The surface of the DUF2829 domain-containing protein that this antibody Fv covered was built around a cluster of tryptophans and tyrosines, where strands, loops and a helix met. Exposed backbone offered hydrogen bonds near that cluster, and an acidic loop lay to one side. Everything said here about structure and binding comes from computational prediction, with nothing measured.

Target sequence: MNFASALFSLKRGHKIKRKHWAGWWELDGNEVMMHCYDGRVINIRDSEDITYTIENMACDDWTIADNYGAKGEI

Starting design: VH: QVQLVQSGAEVKKPGASVKVSCKASGYTFTFFYMNWMRQAPGQGLEWMGWINPSYGSTTYADKFQGRVTFTLDTSISTAYMELSRLRSDDTAVYYCARDDDPHIPDTPGKWGQGTLVTVSS VL: DVVMTQSPLSLPVTLGQPASISCRSSQSLLDSNGNNLLHWYLQKPGQSPQLLIYLASNRAWGVPDRFSGSGSGTDFTLKISRVEAEDVGVYYCMQALQEPFTFGQGTKLEIK

Numbering is sequential along each chain and follows no antibody scheme. Binder residues carry the label VH or VL, and unlabelled residues belong to the target.

At the start, CDR-H3 lay against W21, W25, Y37 and Y52. CDR-H1 ran past R40 and I42 toward the acidic loop, CDR-H2 also met R40, and the light chain reached H20 and E55. Each trial altered the current lead, which was at first the starting design.

Trial 1 made the substitution VH D101->Y in CDR-H3, where the aspartate hydrogen-bonded to W21 and Y52 and rested against the latter. Predicted affinity decreased, and the variant could not be placed reliably on the target. A small carboxylate can accept hydrogen bonds from both an indole NH and a phenolic hydroxyl, an arrangement that a bulky tyrosine probably could not reproduce.

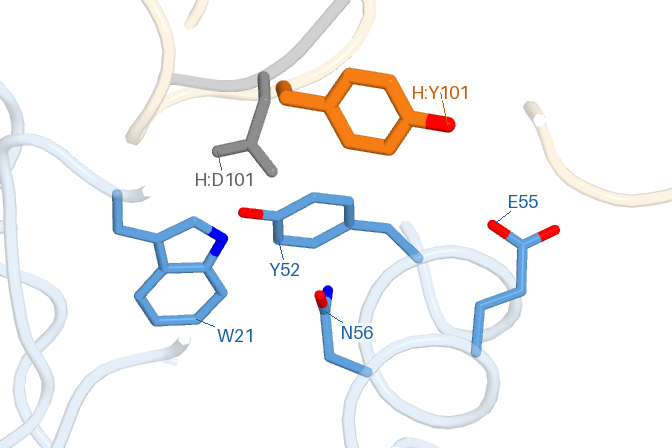
VH D101->Y near W21, Y52, E55 and N56, with the old side chain in gray, the new one in orange and target residues in blue. Only one of the repeated predictions is pictured each time, with dashes for its possible hydrogen bonds; the description keeps to bonds found in a majority of the models.

Trial 2 combined VH F31->K/P105->F. The CDR-H1 phenylalanine lay against I42, D46 and S47 while its backbone bonded to R40, and the CDR-H3 proline leaned on Y37. The modelled interaction got weaker, leaving no dependable pose. Lysine may have been a poor partner for the nonpolar I42, but either substitution could have been responsible.

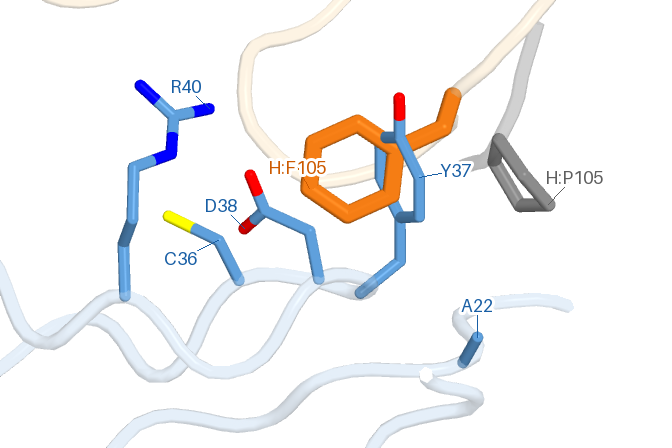
VH P105->F laid onto the earlier design's pose, near Y37 and D38.

In trial 3, VH Y27->K/P105->Y replaced a CDR-H1 tyrosine that grazed E48 and D49, along with the proline on Y37. The pair was predicted to be harmful, and its new contacts remained uncertain. Placing a positive charge near acidic residues was therefore not enough, at least with a large ring also entering CDR-H3.

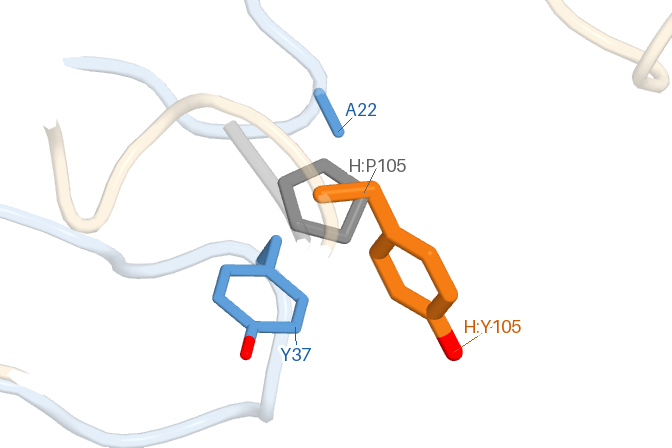
VH P105->Y beside A22 and Y37.

Trial 4 tested VH R98->M/VL Y54->F. The arginine, at the base of CDR-H3, lightly touched D49, and the framework tyrosine just reached R18. This change was expected to reduce affinity. No clear binding geometry emerged, so the loss of a positive charge near D49 is only one possible explanation.

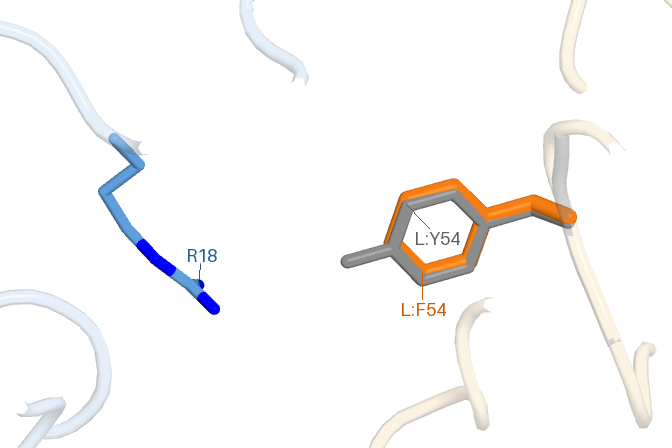
VL Y54->F near R18, overlaid on the earlier design's pose.

Trial 5, VH D101->T/VL Y54->F, altered the aspartate bonded to W21 and Y52 and the tyrosine bordering R18. It was predicted to destabilize the complex and gave no trustworthy pose. Threonine lacks the aspartate's charge and may have missed its hydrogen bonds, although the light-chain substitution could also have contributed.

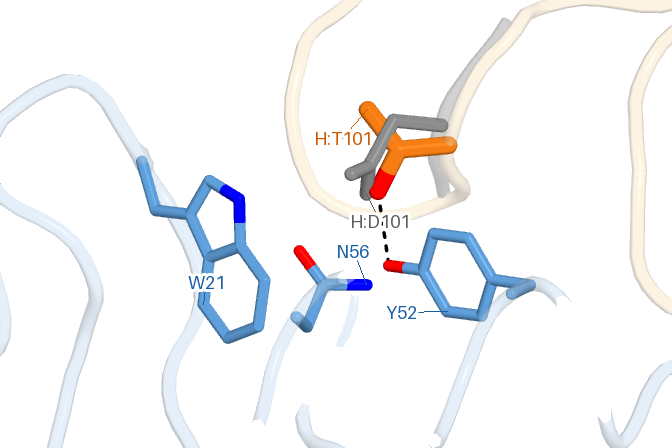
VH D101->T with W21, Y52 and N56.

Trial 6 introduced VH R98->N/D106->M at CDR-H3 positions that only brushed D49 and Y37, respectively. Predicted affinity fell, and the binder's placement was uncertain. Such faint original contacts did not explain the loss.

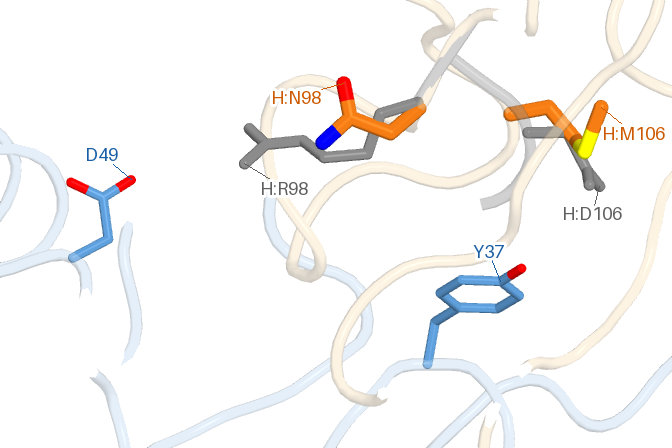
VH R98->N/D106->M laid onto the earlier design's pose, with Y37 and D49.

Trial 7 made the single substitution VH P102->W. The proline sat against C36 and Y52, and its backbone paired with that of Y37. The modelled interaction weakened, with no well-defined pose. The largest side chain may simply have been too much for a position where the two backbones came so close.

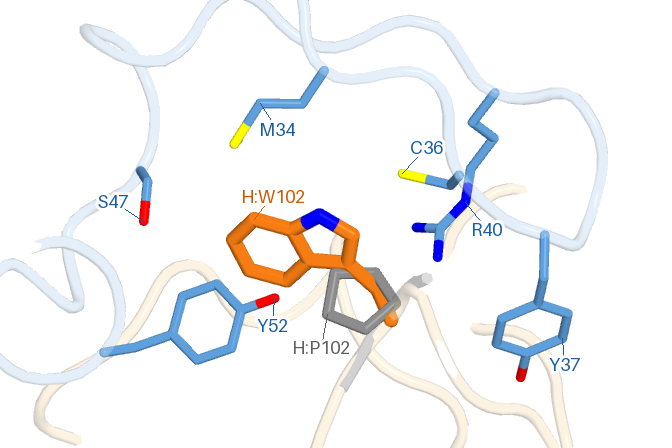
VH P102->W among M34, C36, Y37 and Y52.

Trial 8 changed that proline and its neighbor through VH P102->Q/H103->F. The histidine nestled against W21, G23 and W25, hydrogen-bonded to W25 and Y52, and paired its backbone with A22 and G23. These substitutions were predicted to be harmful, and their contacts could not be assigned. Phenylalanine keeps a ring but lacks histidine's hydrogen-bonding nitrogens, a plausible cost that could not be separated from the effect of the glutamine.

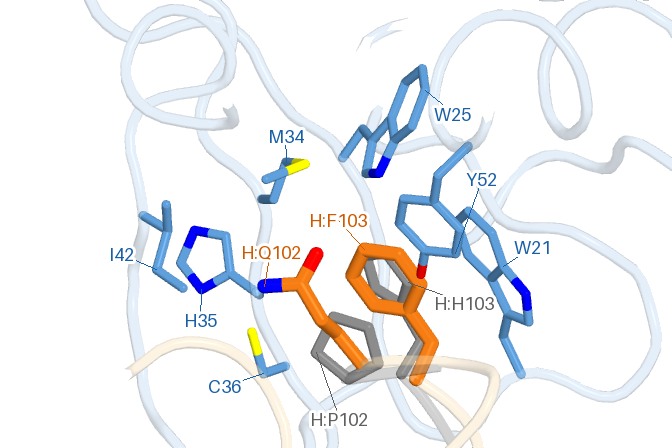
VH P102->Q/H103->F with W21, W25, C36 and Y52.

Trial 9 applied VH D100->L/D106->H to CDR-H3 aspartates that made glancing contact with Y52 and Y37, respectively. Predicted affinity increased greatly, and this variant replaced the starting design as the current lead. VH H106 lay against Y37 and hydrogen-bonded to it, whereas VH L100 found no consistent partner. VH F31 gained contact with M34, while VH P105 slipped off Y37 and VL W61 lost its hydrogen bond to E55. The histidine's contact may have helped, as may removing negative charge opposite a partly acidic surface, but neither substitution was tested alone.

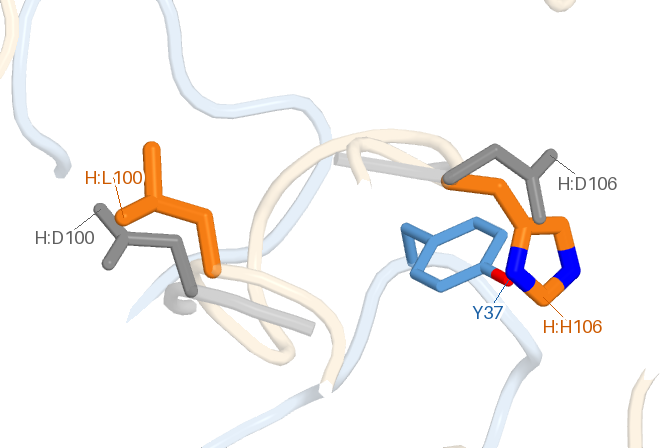
VH D100->L/D106->H with Y37.

Trial 10 brought in VH F31->I/P102->L. The phenylalanine touched M34, I42, D46 and S47, the proline touched C36, and their backbones bonded to R40 and Y37, respectively. The modelled interaction got stronger, and both substitutions were carried forward. Those backbone bonds survived, VH I31 stayed against I42 and S47, and VH L102 reached M34 as well as C36, adding a backbone hydrogen bond to Y52. Nearby, VH Y27 settled on D49, VH T28 shifted its bonding from E48 to S47, and VH T30 let go of R40. Medium-sized aliphatic side chains probably suited the nonpolar patch of M34, C36 and I42, though their separate shares were unknown.

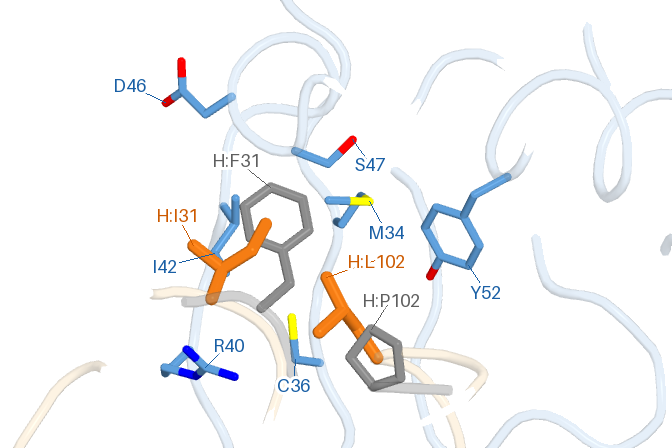
VH F31->I/P102->L with M34, C36, I42, S47 and Y52.

Trial 11 tested VH P105->I, where the proline again rested on Y37 in the current lead. The substitution was predicted to be harmless but offered no advantage, and it was not kept. Isoleucine only skimmed Y37, suggesting that close packing here was not essential.

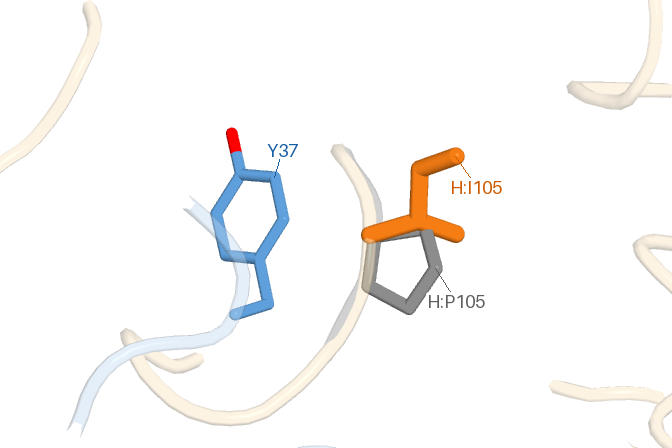
VH P105->I next to Y37.

Trial 12 made VH F29->H in CDR-H1, at a phenylalanine with no lasting target contact. This was expected to enhance affinity, and the variant became the current lead. The histidine lay against E48 and bonded to it through its backbone. VH Y27 moved from D49 to E48, the backbone of VH T30 bonded to E48, and VH F32 met D49, while VH T28 gave up its bond to D46 and its backbone pairing with S47. The gain belonged to this single substitution, which probably worked by reseating CDR-H1 along the acidic loop.

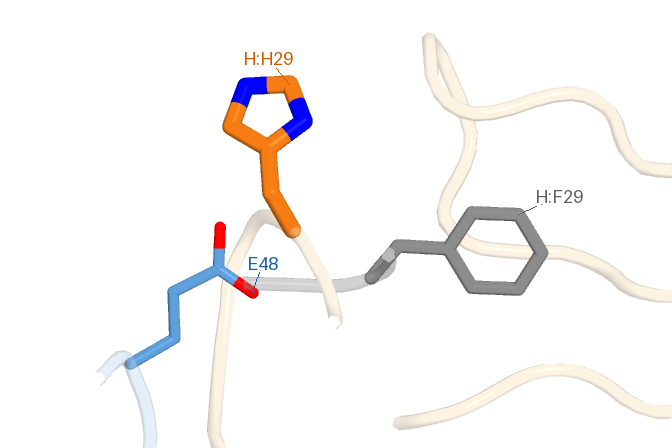
VH F29->H beside E48.

In trial 13, VH F32->L/VL N33->R replaced the ring on D49 and a CDR-L1 asparagine that grazed A22. Predicted affinity decreased sharply. The leucine contacted E48 and made a backbone hydrogen bond to it, and the arginine rested on A22. Although CDR-H1 picked up other contacts, the bond from VH T30 to E48 disappeared, as did the salt bridge from VH R98 to D49 and the bond from VL N35 to H20. The new contacts apparently did not repay those losses.

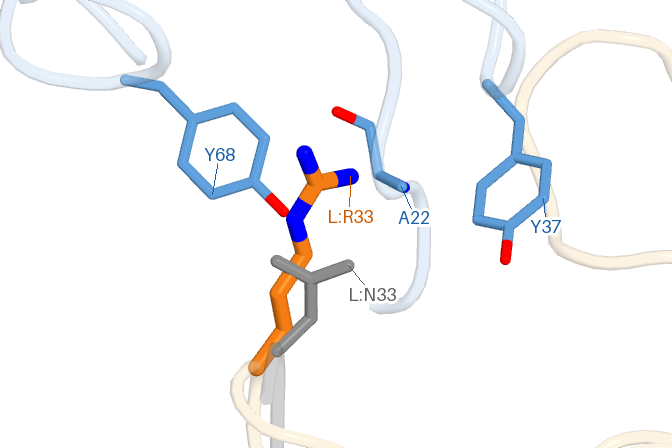
VL N33->R with A22, Y37 and Y68.

Trial 14 combined VH H29->F/H106->N. The first histidine engaged E48, while the second by then had no persistent target contact. The pair was predicted to destabilize the complex severely. The restored phenylalanine found no steady partner, the asparagine scarcely reached Y37, and CDR-H1 returned to its earlier contacts. Undoing trial 12 likely explained part of the loss, and VH H106 may have mattered in a way its contacts did not reveal.

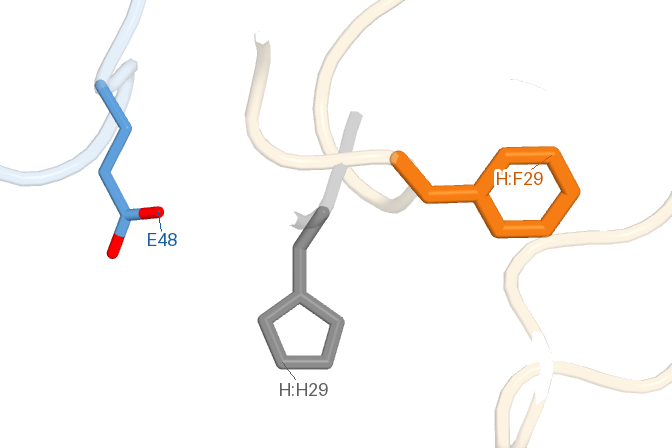
VH H29->F beside E48.

Trial 15 made VH F32->I alone, removing the ring that lay on D49. The modelled interaction became weaker. Isoleucine only brushed E48, and a new hydrogen bond from VL N33 to Y68 did not compensate. Together with trial 13, this suggested that a flat ring fitted here better than a branched aliphatic side chain.

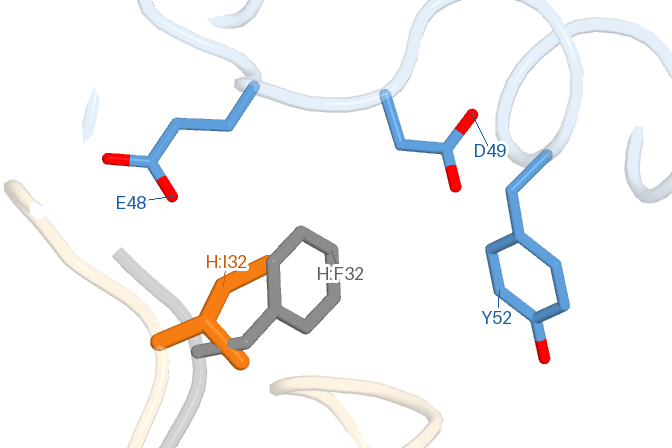
VH F32->I with E48, D49 and Y52.

Trial 16 introduced VH D101->N/I104->D, changing the aspartate bonded to W21 and Y52 and the isoleucine resting on W21. This was expected to reduce affinity greatly. The asparagine still touched Y52 but lost the hydrogen bonds. The new aspartate stayed against W21 and bonded to H20, and neighboring CDR-H3 residues gained packing on M34 and Y52. The missing bonds and a charge pressed against tryptophan were both plausible costs.

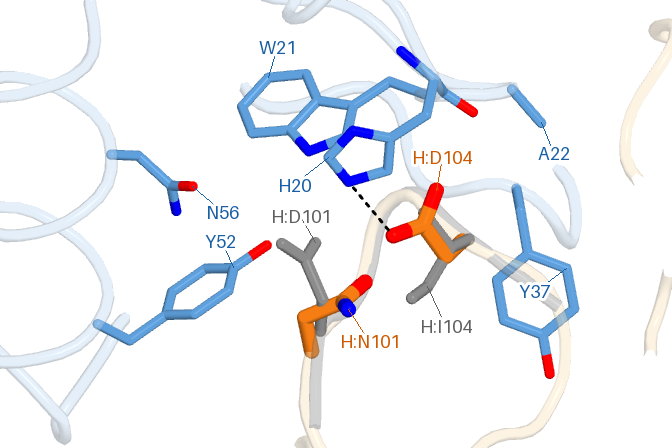
VH D101->N/I104->D with H20, W21 and Y52.

Trial 17 paired VH H29->F/P105->F, replacing the histidine on E48 and the proline on Y37. Predicted affinity decreased, so the current lead stood. VH F105 maintained contact with Y37, but VH F29 did not engage the target, and CDR-H1 reverted as in trial 14. That repeated shift was a likely cause, although the ring at VH position 105 was never assessed alone.

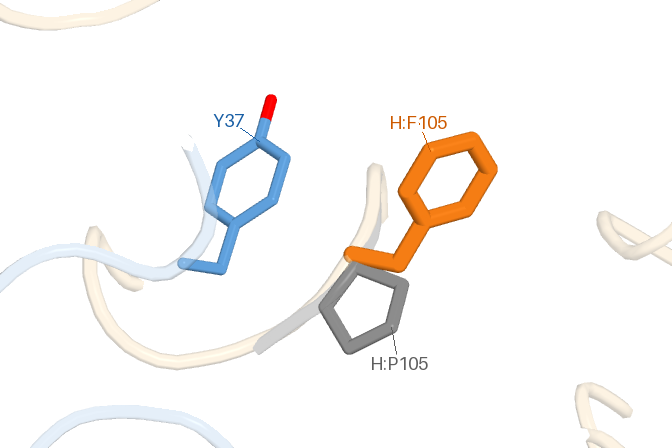
VH P105->F next to Y37.

The best design overall came from trial 12 and carried VH F29->H/F31->I/D100->L/P102->L/D106->H, with VL unchanged. Its predicted affinity was far above that of the starting design, and its interface was modelled with confidence.

Final design: VH: QVQLVQSGAEVKKPGASVKVSCKASGYTHTIFYMNWMRQAPGQGLEWMGWINPSYGSTTYADKFQGRVTFTLDTSISTAYMELSRLRSDDTAVYYCARDLDLHIPHTPGKWGQGTLVTVSS VL: DVVMTQSPLSLPVTLGQPASISCRSSQSLLDSNGNNLLHWYLQKPGQSPQLLIYLASNRAWGVPDRFSGSGSGTDFTLKISRVEAEDVGVYYCMQALQEPFTFGQGTKLEIK

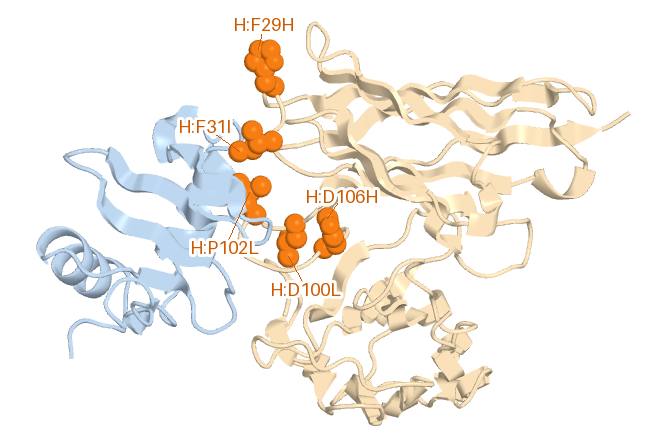
The whole final complex, with the target in pale blue, the binder in pale orange and side chains that differ from the start as orange spheres.

The predictions favored a CDR-H3 that met the aromatic cluster with both polar and nonpolar groups: aspartate at VH 101 bonding to W21 and Y52, histidine at VH 103 bonding to W25, and isoleucine at VH 104 against W21. They favored aliphatic side chains at VH 31 and VH 102, introduced together, against I42 and C36, and leucine with histidine over the aspartates at VH 100 and VH 106. Along the acidic loop, the preferred arrangement had histidine at VH 29 on E48, with phenylalanine at VH 32 and arginine at VH 98 on D49. Around the rim, VH Y33 met D38, CDR-H2 met R40, and the light chain covered H20 and E55.

The changes to avoid, by these predictions, were replacing VH D101, crowding VH 102 with tryptophan, exchanging the ring at VH 32 for a branched side chain, and restoring phenylalanine at VH 29. Variants that lost VH R98, VH H103, VH I104 or VL Y54, or put an aromatic ring at VH 105, also fared worse, though always alongside another substitution. Added positive charge alone was no dependable guide, since every variant that introduced lysine or arginine had lower predicted affinity.